# Fitting a minibinder to MutT

A tyrosine, set in a strand among small and greasy neighbours, marks our site on the 8-oxo-dGTP pyrophosphatase MutT, a NUDIX enzyme from Alphaproteobacteria.

Target sequence: MAPDTRYGRFDMKKVELGAGAPQETQSQFAALCYRSAGKDGVEILLITSRDTGRWIIPKGWPMKGRNGSETALREAFEEAGVEGKPAATPIGVYSYDKVLDNGALQPCIVSVFPVKVSKLRKKYPEVGQRTRRWFKPKKAAEKVNEEELRALLANFAPA

Starting binder, a helical protein of 63 residues: MTLEEVIRAFLERHPEHVEQLQKIFFEIFGDPGDDPELQRIQAMLARARQEYQERQQRRRRQQ

Backbone model:
Amino acid sequence: MAPDTRYGRFDMKKVELGAGAPQETQSQFAALCYRSAGKDGVEILLITSRDTGRWIIPKGWPMKGRNGSETALREAFEEAGVEGKPAATPIGVYSYDKVLDNGALQPCIVSVFPVKVSKLRKKYPEVGQRTRRWFKPKKAAEKVNEEELRALLANFAPA
Amino acid sequence: MTLEEVIRAFLERHPEHVEQLQKIFFEIFGDPGDDPELQRIQAMLARARQEYQERQQRRRRQQ
Repeated sequence: MAPDTRYGRFDMKKVELGAGAPQETQSQFAALCYRSAGKDGVEILLITSRDTGRWIIPKGWPMKGRNGSETALREAFEEAGVEGKPAATPIGVYSYDKVLDNGALQPCIVSVFPVKVSKLRKKYPEVGQRTRRWFKPKKAAEKVNEEELRALLANFAPA
Repeated sequence: MTLEEVIRAFLERHPEHVEQLQKIFFEIFGDPGDDPELQRIQAMLARARQEYQERQQRRRRQQ
């Protein structure tokens, strides 16, 4: 349950947020984890967010010493137990507003890298904190909220 | 959809993100070299950034 903003609870927040500069859009990297489903093409792995329980793909902030595809793969391991091979180039981007602990909105652009899954580990950092499930591409698109992500999932086919 | 088509559709919905998207594109791809699709995306981002800046300047002068 995320904290909400209430009258009086954020007087220090008003001072801090009143510094004047526009909120700068930040960058994240995400993994579109997929597996072969034989004649059915591919399936895509989705996970639930810890905050709201909504279906998302694994994603996170840039990591020191890793490029975007390596970051996407690492997040897929930590959040979903994925081992696999990431594509070096993204297939697209989507945007969303992240709700911060103080209630402010942080605009984010998320670059999406396909990850071909070779193994799902049973033990991994966030096991038990999220649900993970395979979906066909169009069904996966129906589960997520961001419009650009819906299009990327619905039309996904590995190269 | 090609990456170029995805980026174009994104910019139509989110022109205010063009500067950050250009930074992301350069960080991921670097110099496009002789890759025609990356060259077209770079040119599209540069044009979109200029158009967005001009639009913002016109709005400020009209206020």

Every structure here, and every verdict on binding, comes from computation rather than measurement. All mutations are in the binder, and each trial modifies the current lead, the best design so far.

## Val6Pro, Arg13Gln, Leu21Phe

Imagine the starting binder with Val6Pro, Arg13Gln and Leu21Phe: how does its affinity compare? It is predicted to be far lower, with no reliable pose. Proline may disturb helix 1, where Val6 meets target Gly92 and Leu152. Glutamine cannot reproduce Arg13's salt bridges to target Glu147 and Glu148, and Leu21's spot against target Val93 and Ile109 must accommodate a ring.

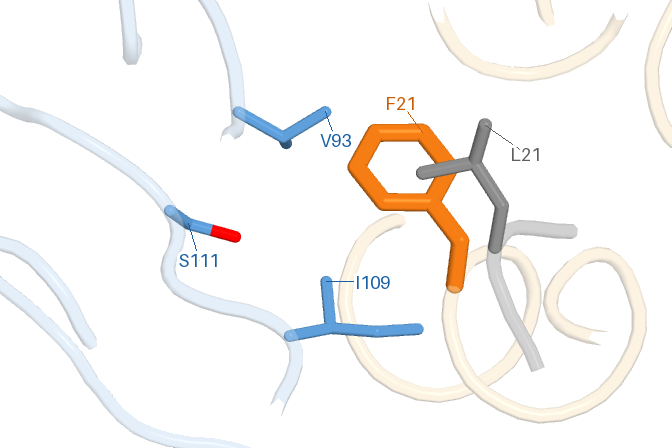
Leu21Phe beside target Val93, Ile109 and Ser111, with the old side chain gray, the new orange and target residues blue. Here and below, any dashes link polar atoms that lie close in one sampled model; the text follows the consensus of the predictions, so the two can differ.

## Arg13Thr, His14Asp, His17Phe

Are Arg13Thr, His14Asp and His17Phe harmful or helpful? Very harmful, in the prediction, and no trustworthy pose emerges. The original loop histidines hydrogen-bond to the target, His14 to Ser95 and Glu148, His17 to Thr25. Removing arginine while adding aspartate near Glu148 plausibly turns attraction into repulsion.

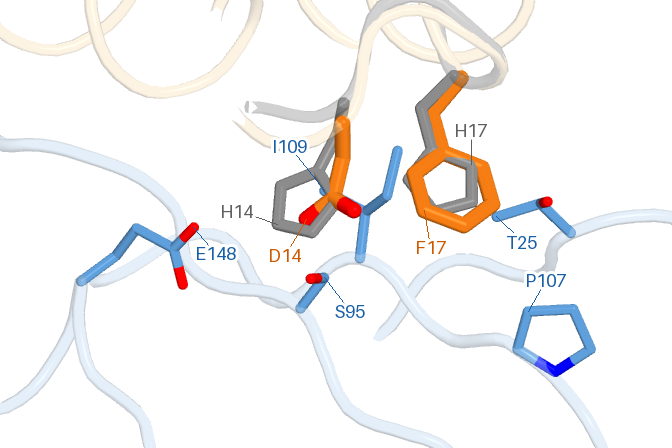
His17Phe and His14Asp, overlaid on the earlier pose, near target Thr25, Ser95 and Glu148.

## Phe25Met, Glu27Met

Would you keep a variant with Phe25Met and Glu27Met? Keep it: predicted binding improves, making this the current lead. Neither original helix 2 residue has a steady contact. Now Met25 grazes target Val93, and Met27 lies against target Phe29, whose ring probably prefers a greasy neighbour. Binder Gln20 also gains a hydrogen bond to target Ser27, and binder Ile28 reaches target Phe113.

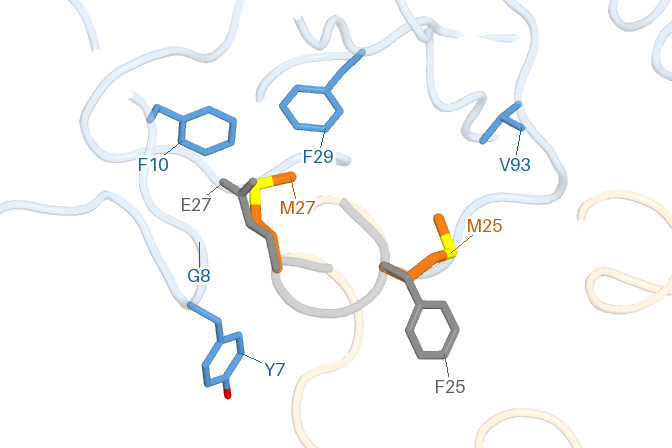
Glu27Met and Phe25Met with target Phe10, Phe29 and Val93.

## Phe10Leu, Arg13Glu, Phe29Ile

How would affinity respond to Phe10Leu, Arg13Glu and Phe29Ile? It is expected to plunge, and the binder finds no convincing placement. In the lead, binder Phe10 spans target Val93, Tyr94, Ser95, Ile109 and Glu148, while binder Phe29 covers target Thr89 and Pro90. Both side chains shrink, and position 13 now matches Glu148's negative charge.

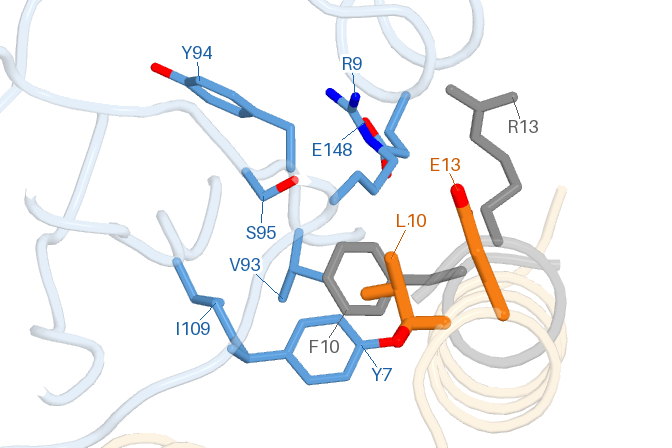
Phe10Leu and Arg13Glu near target Tyr94, Ile109 and Glu148.

## Arg13Ser, Leu21Met, Ile28Lys

Do Arg13Ser, Leu21Met and Ile28Lys help or hurt? They hurt modelled binding badly, leaving the pose uncertain. Methionine keeps position 21 greasy, but serine cannot form Arg13's salt bridge, and lysine brings charge where Ile28 rests on target Pro90 and Phe113.

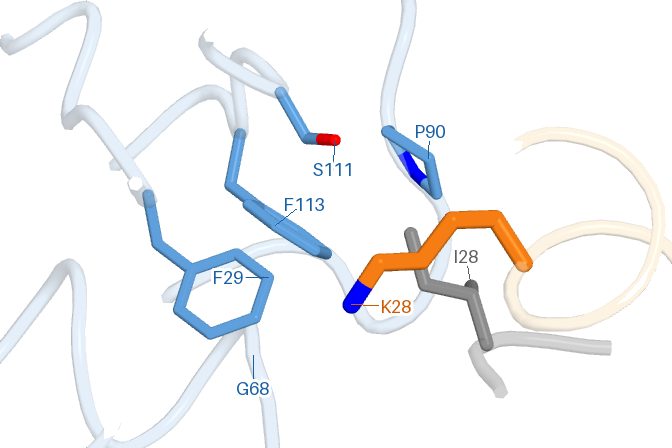
Ile28Lys among target Phe29, Pro90 and Phe113.

## Val6Arg, Ile24Gln, Gln50Ala

Should we keep or drop Val6Arg, Ile24Gln and Gln50Ala? Keep them: computed binding improves, and this becomes the current lead. Gln24 preserves isoleucine's packing against target Ser27 and Ile109, then adds hydrogen bonds to Ser27, Ser111 and the backbone of Gln28 and Ile109. An amide both donates and accepts, which likely suits these polar groups. Arg6 touches target Leu152 as well as Gly92, while position 50, in helix 3, stays off the interface.

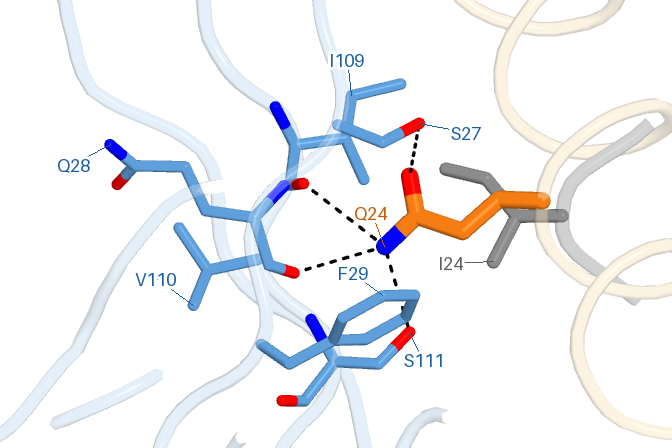
Ile24Gln with target Ser27, Gln28, Ile109 and Ser111.

## Arg6His, Lys23Arg, Phe29Arg

Picture the lead with Arg6His, Lys23Arg and Phe29Arg: what happens to affinity? The prediction falls steeply. His6 retains arginine's partners, and position 23 loses only a glancing touch on target Glu24. Arg29, however, abandons target Thr89 and Pro90 and merely brushes Asn67, so lost ring packing is the likeliest cause.

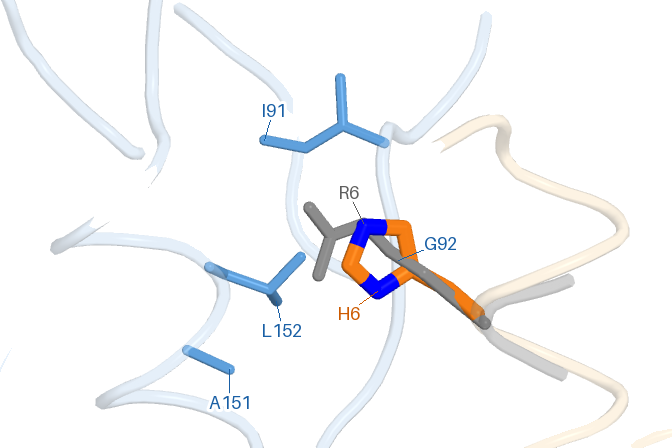
Arg6His beside target Gly92 and Leu152.

## Leu3Phe, Met27Lys, Phe29Leu

Are Leu3Phe, Met27Lys and Phe29Leu good for the complex? No, they are predicted to harm it. In helix 1, Phe3 extends leucine's contact with target Pro90 to Ile91 and Gly92. But Lys27 leaves target Phe29, and Leu29 only skims target Thr89 and Pro90, losses that seem to outweigh the gain.

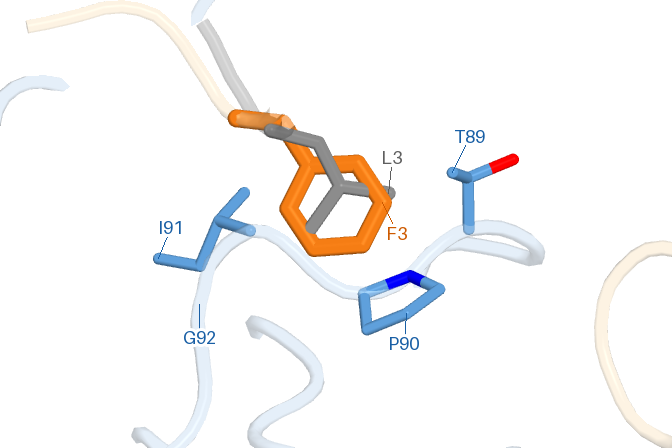
Leu3Phe along target Pro90, Ile91 and Gly92.

## Arg6Lys, Lys23Pro

Is a variant with Arg6Lys and Lys23Pro worth keeping? Drop it, since predicted binding suffers. Lys6 trades packing on target Gly92 for a hydrogen bond to Ile91's backbone. Proline lacks a backbone NH and may distort helix 2, consistent with neighbouring Gln24 losing its bond to target Gln28.

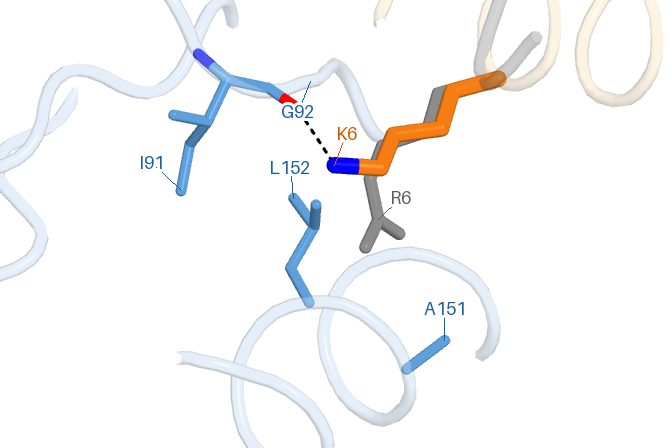
Arg6Lys near target Ile91, Gly92 and Leu152.

## Arg13His, Lys23Ala, Gln24Asn

Suppose we make Arg13His, Lys23Ala and Gln24Asn: where does affinity go? Down, by the calculation. His13 loses both target glutamates, and Ala23 has no steady partner. Asn24 keeps only its hydrogen bond to target Ser27, suggesting that an amide one carbon shorter cannot reach the rest.

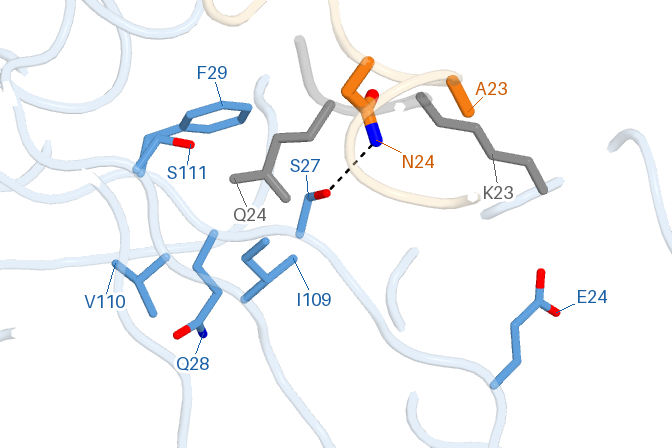
Gln24Asn and Lys23Ala with target Glu24, Ser27 and Ser111.

## Leu3Trp, Gln20Leu, Met27Asp

Do Leu3Trp, Gln20Leu and Met27Asp benefit the complex? They are predicted to damage it severely, with no dependable pose. Tryptophan adds bulk near target Pro90, leucine cannot make Gln20's hydrogen bond to target Ser27, and aspartate replaces the greasy partner of target Phe29. We cannot apportion the blame.

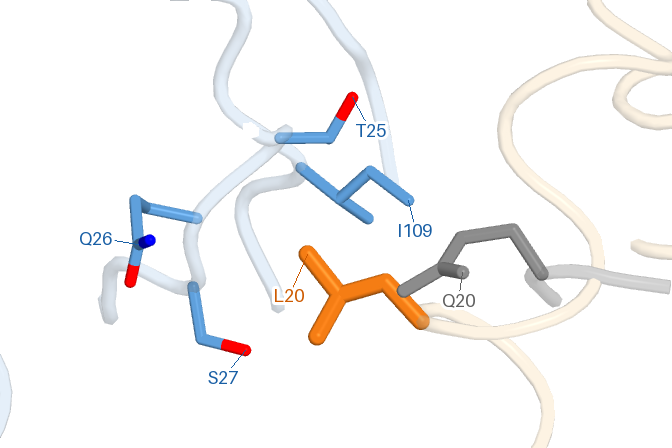
Gln20Leu near target Thr25, Ser27 and Ile109.

## Arg6Val, Gln24Ile, Met27Glu

Would you keep Arg6Val, Gln24Ile and Met27Glu, which restore starting residues? Drop them, as modelled binding weakens. Val6 holds the same partners as arginine. Ile24 still packs but forfeits glutamine's hydrogen bonds, and Glu27 loses target Phe29, pointing to those two positions as the likelier causes.

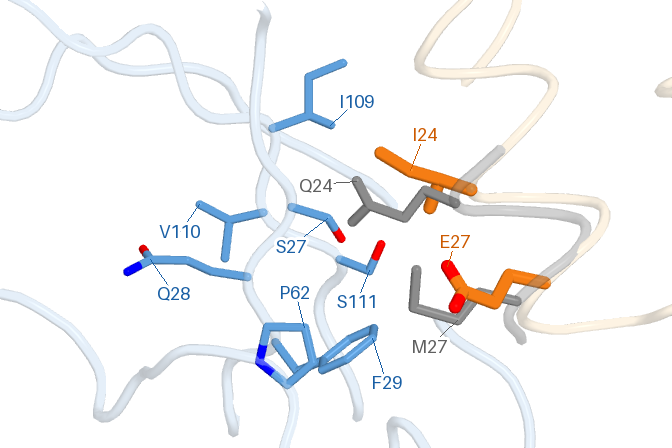
Gln24Ile and Met27Glu with target Ser27, Phe29 and Ser111.

## Gln20Tyr, Phe29Lys

With Gln20Tyr and Phe29Lys, how does affinity compare? It is computed to be much lower. Tyr20 keeps target Thr25 but loses Gln26, Ser27 and Ile109, and binder His17 loses its hydrogen bond to Thr25. Lys29 finds no steady partner, again suggesting that target Thr89 and Pro90 favor a ring.

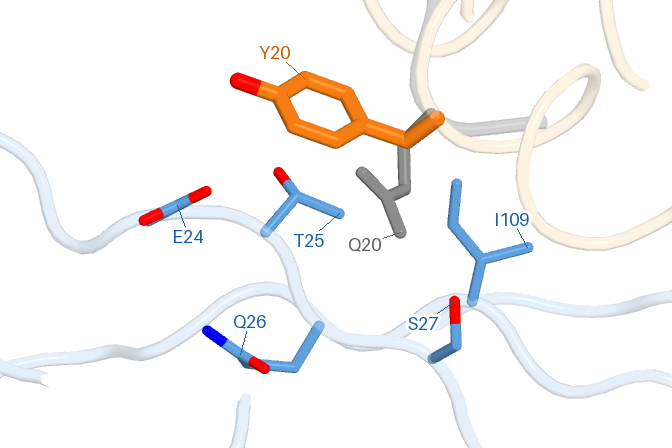
Gln20Tyr beside target Thr25, Gln26 and Ser27.

## Arg6Tyr, Phe10Leu, Leu21Phe

Are Arg6Tyr, Phe10Leu and Leu21Phe helpful or harmful? Strongly harmful to predicted binding. Tyr6 keeps arginine's partners, and Phe21 adds target Val93. Leu10 no longer reaches target Ile109, while binder His14 and Gln24 lose bonds to target Glu148 and Gln28. These modest changes do not fully explain so large a fall.

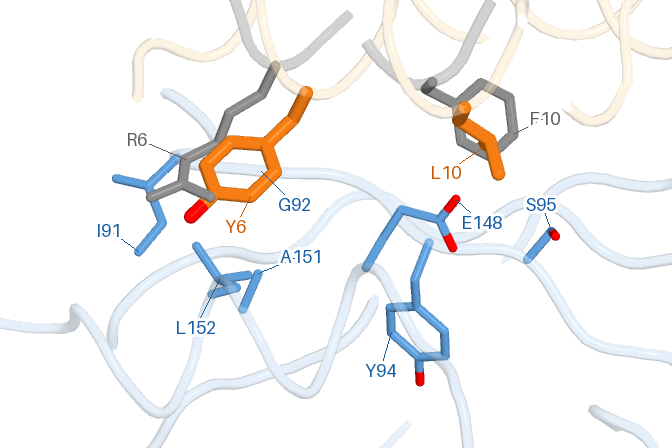
Arg6Tyr and Phe10Leu near target Tyr94, Glu148 and Leu152.

## Arg6Ser, Phe10Arg, His17Leu

Do we keep or drop Arg6Ser, Phe10Arg and His17Leu? Drop them: expected binding suffers greatly. The pose shifts, with Ser6 leaving target Leu152 and Leu17 keeping only target Ile109. Arg10 gives up target Val93, Tyr94 and Ile109 and forms a salt bridge with Glu148, which binder Arg13 and His14 both lose. That new bridge seems poor compensation for the ring.

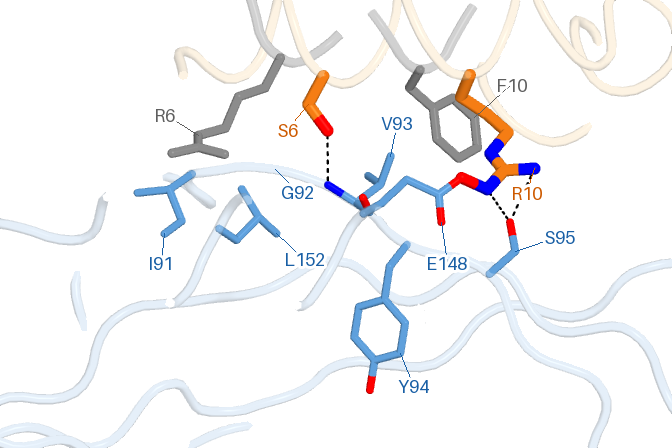
Phe10Arg and Arg6Ser with target Val93, Tyr94 and Glu148.

## Leu3Phe, Ile28Lys

Imagine changing only Leu3Phe and Ile28Lys: what becomes of affinity? It is predicted to drop sharply. Phe3 again broadens its contacts, but Lys28 exchanges target Pro90 and Phe113 for Pro62, and binder Met27 loses target Phe29. This nonpolar patch appears to tolerate charge poorly.

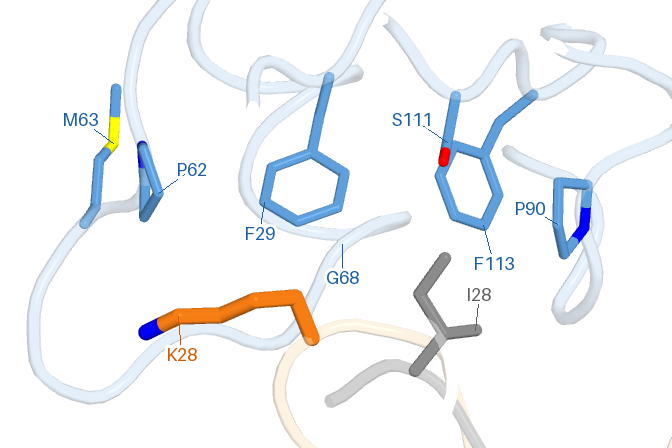
Ile28Lys among target Phe29, Pro62, Pro90 and Phe113.

## His17Leu, Gln20Ala, Gln56Val

Do His17Leu, Gln20Ala and Gln56Val harm or help? They help predicted binding, giving a new lead. Leu17 only grazes target Thr25 and Ser95, Ala20 keeps just Thr25, and Val56 stays off the interface. Both 17 and 20 surrender hydrogen bonds, yet binder Leu21, Met27 and Phe29 gain target Val93, Phe10 and Tyr7, respectively. Perhaps a smaller residue at 20 lets helix 2 settle better.

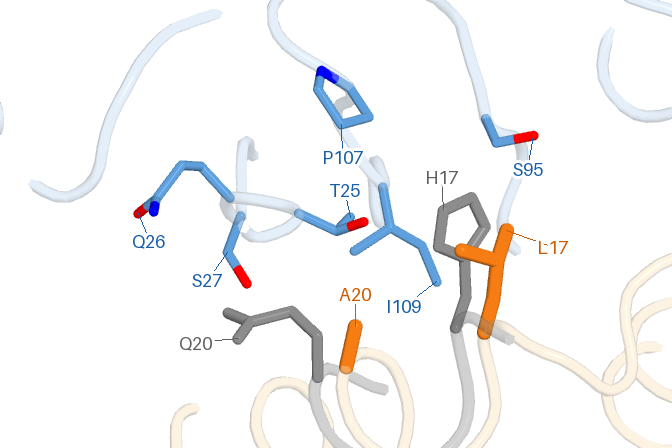
Gln20Ala and His17Leu near target Thr25, Ser27 and Ile109.

## What this target wants

That lead is the best design overall: MTLEERIRAFLERHPELVEALQKQMFMIFGDPGDDPELQRIQAMLARARAEYQERVQRRRRQQ

It carries Val6Arg, His17Leu, Gln20Ala, Ile24Gln, Phe25Met, Glu27Met, Gln50Ala and Gln56Val, and is predicted to bind far better than the start, with a confidently modelled interface.

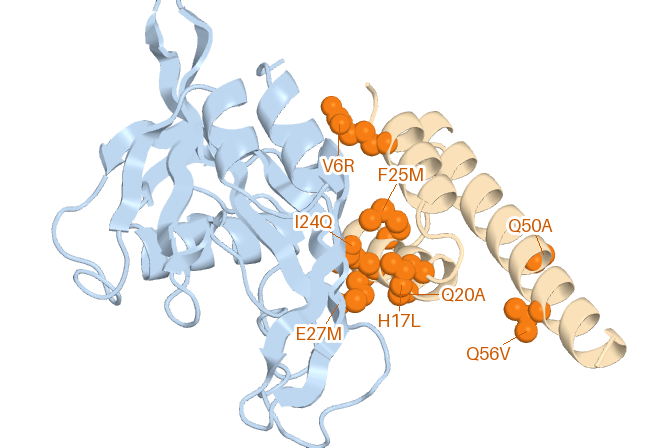
The final complex, target pale blue and binder pale orange, with side chains that differ from the start as orange spheres.

Because mutations always come in groups, each positional preference is an inference. The predictions favor a nonpolar core: binder Phe10 over target Val93, Tyr94 and Ile109, with Leu21 alongside, and binder Met27, Ile28 and Phe29 against the patch containing target Phe29, Pro90 and Phe113.

They also favor well-placed polar groups: binder Gln24 reaching target Ser27, Ser111 and nearby backbone, and binder Arg13 and His14 facing target Glu148. The best design has arginine at 6, along target Gly92 and Leu152, and a small residue at 20. The changes to avoid are charges at binder positions 27 to 29, loss of the rings at 10 and 29, replacement of Arg13, and proline within the binding helices.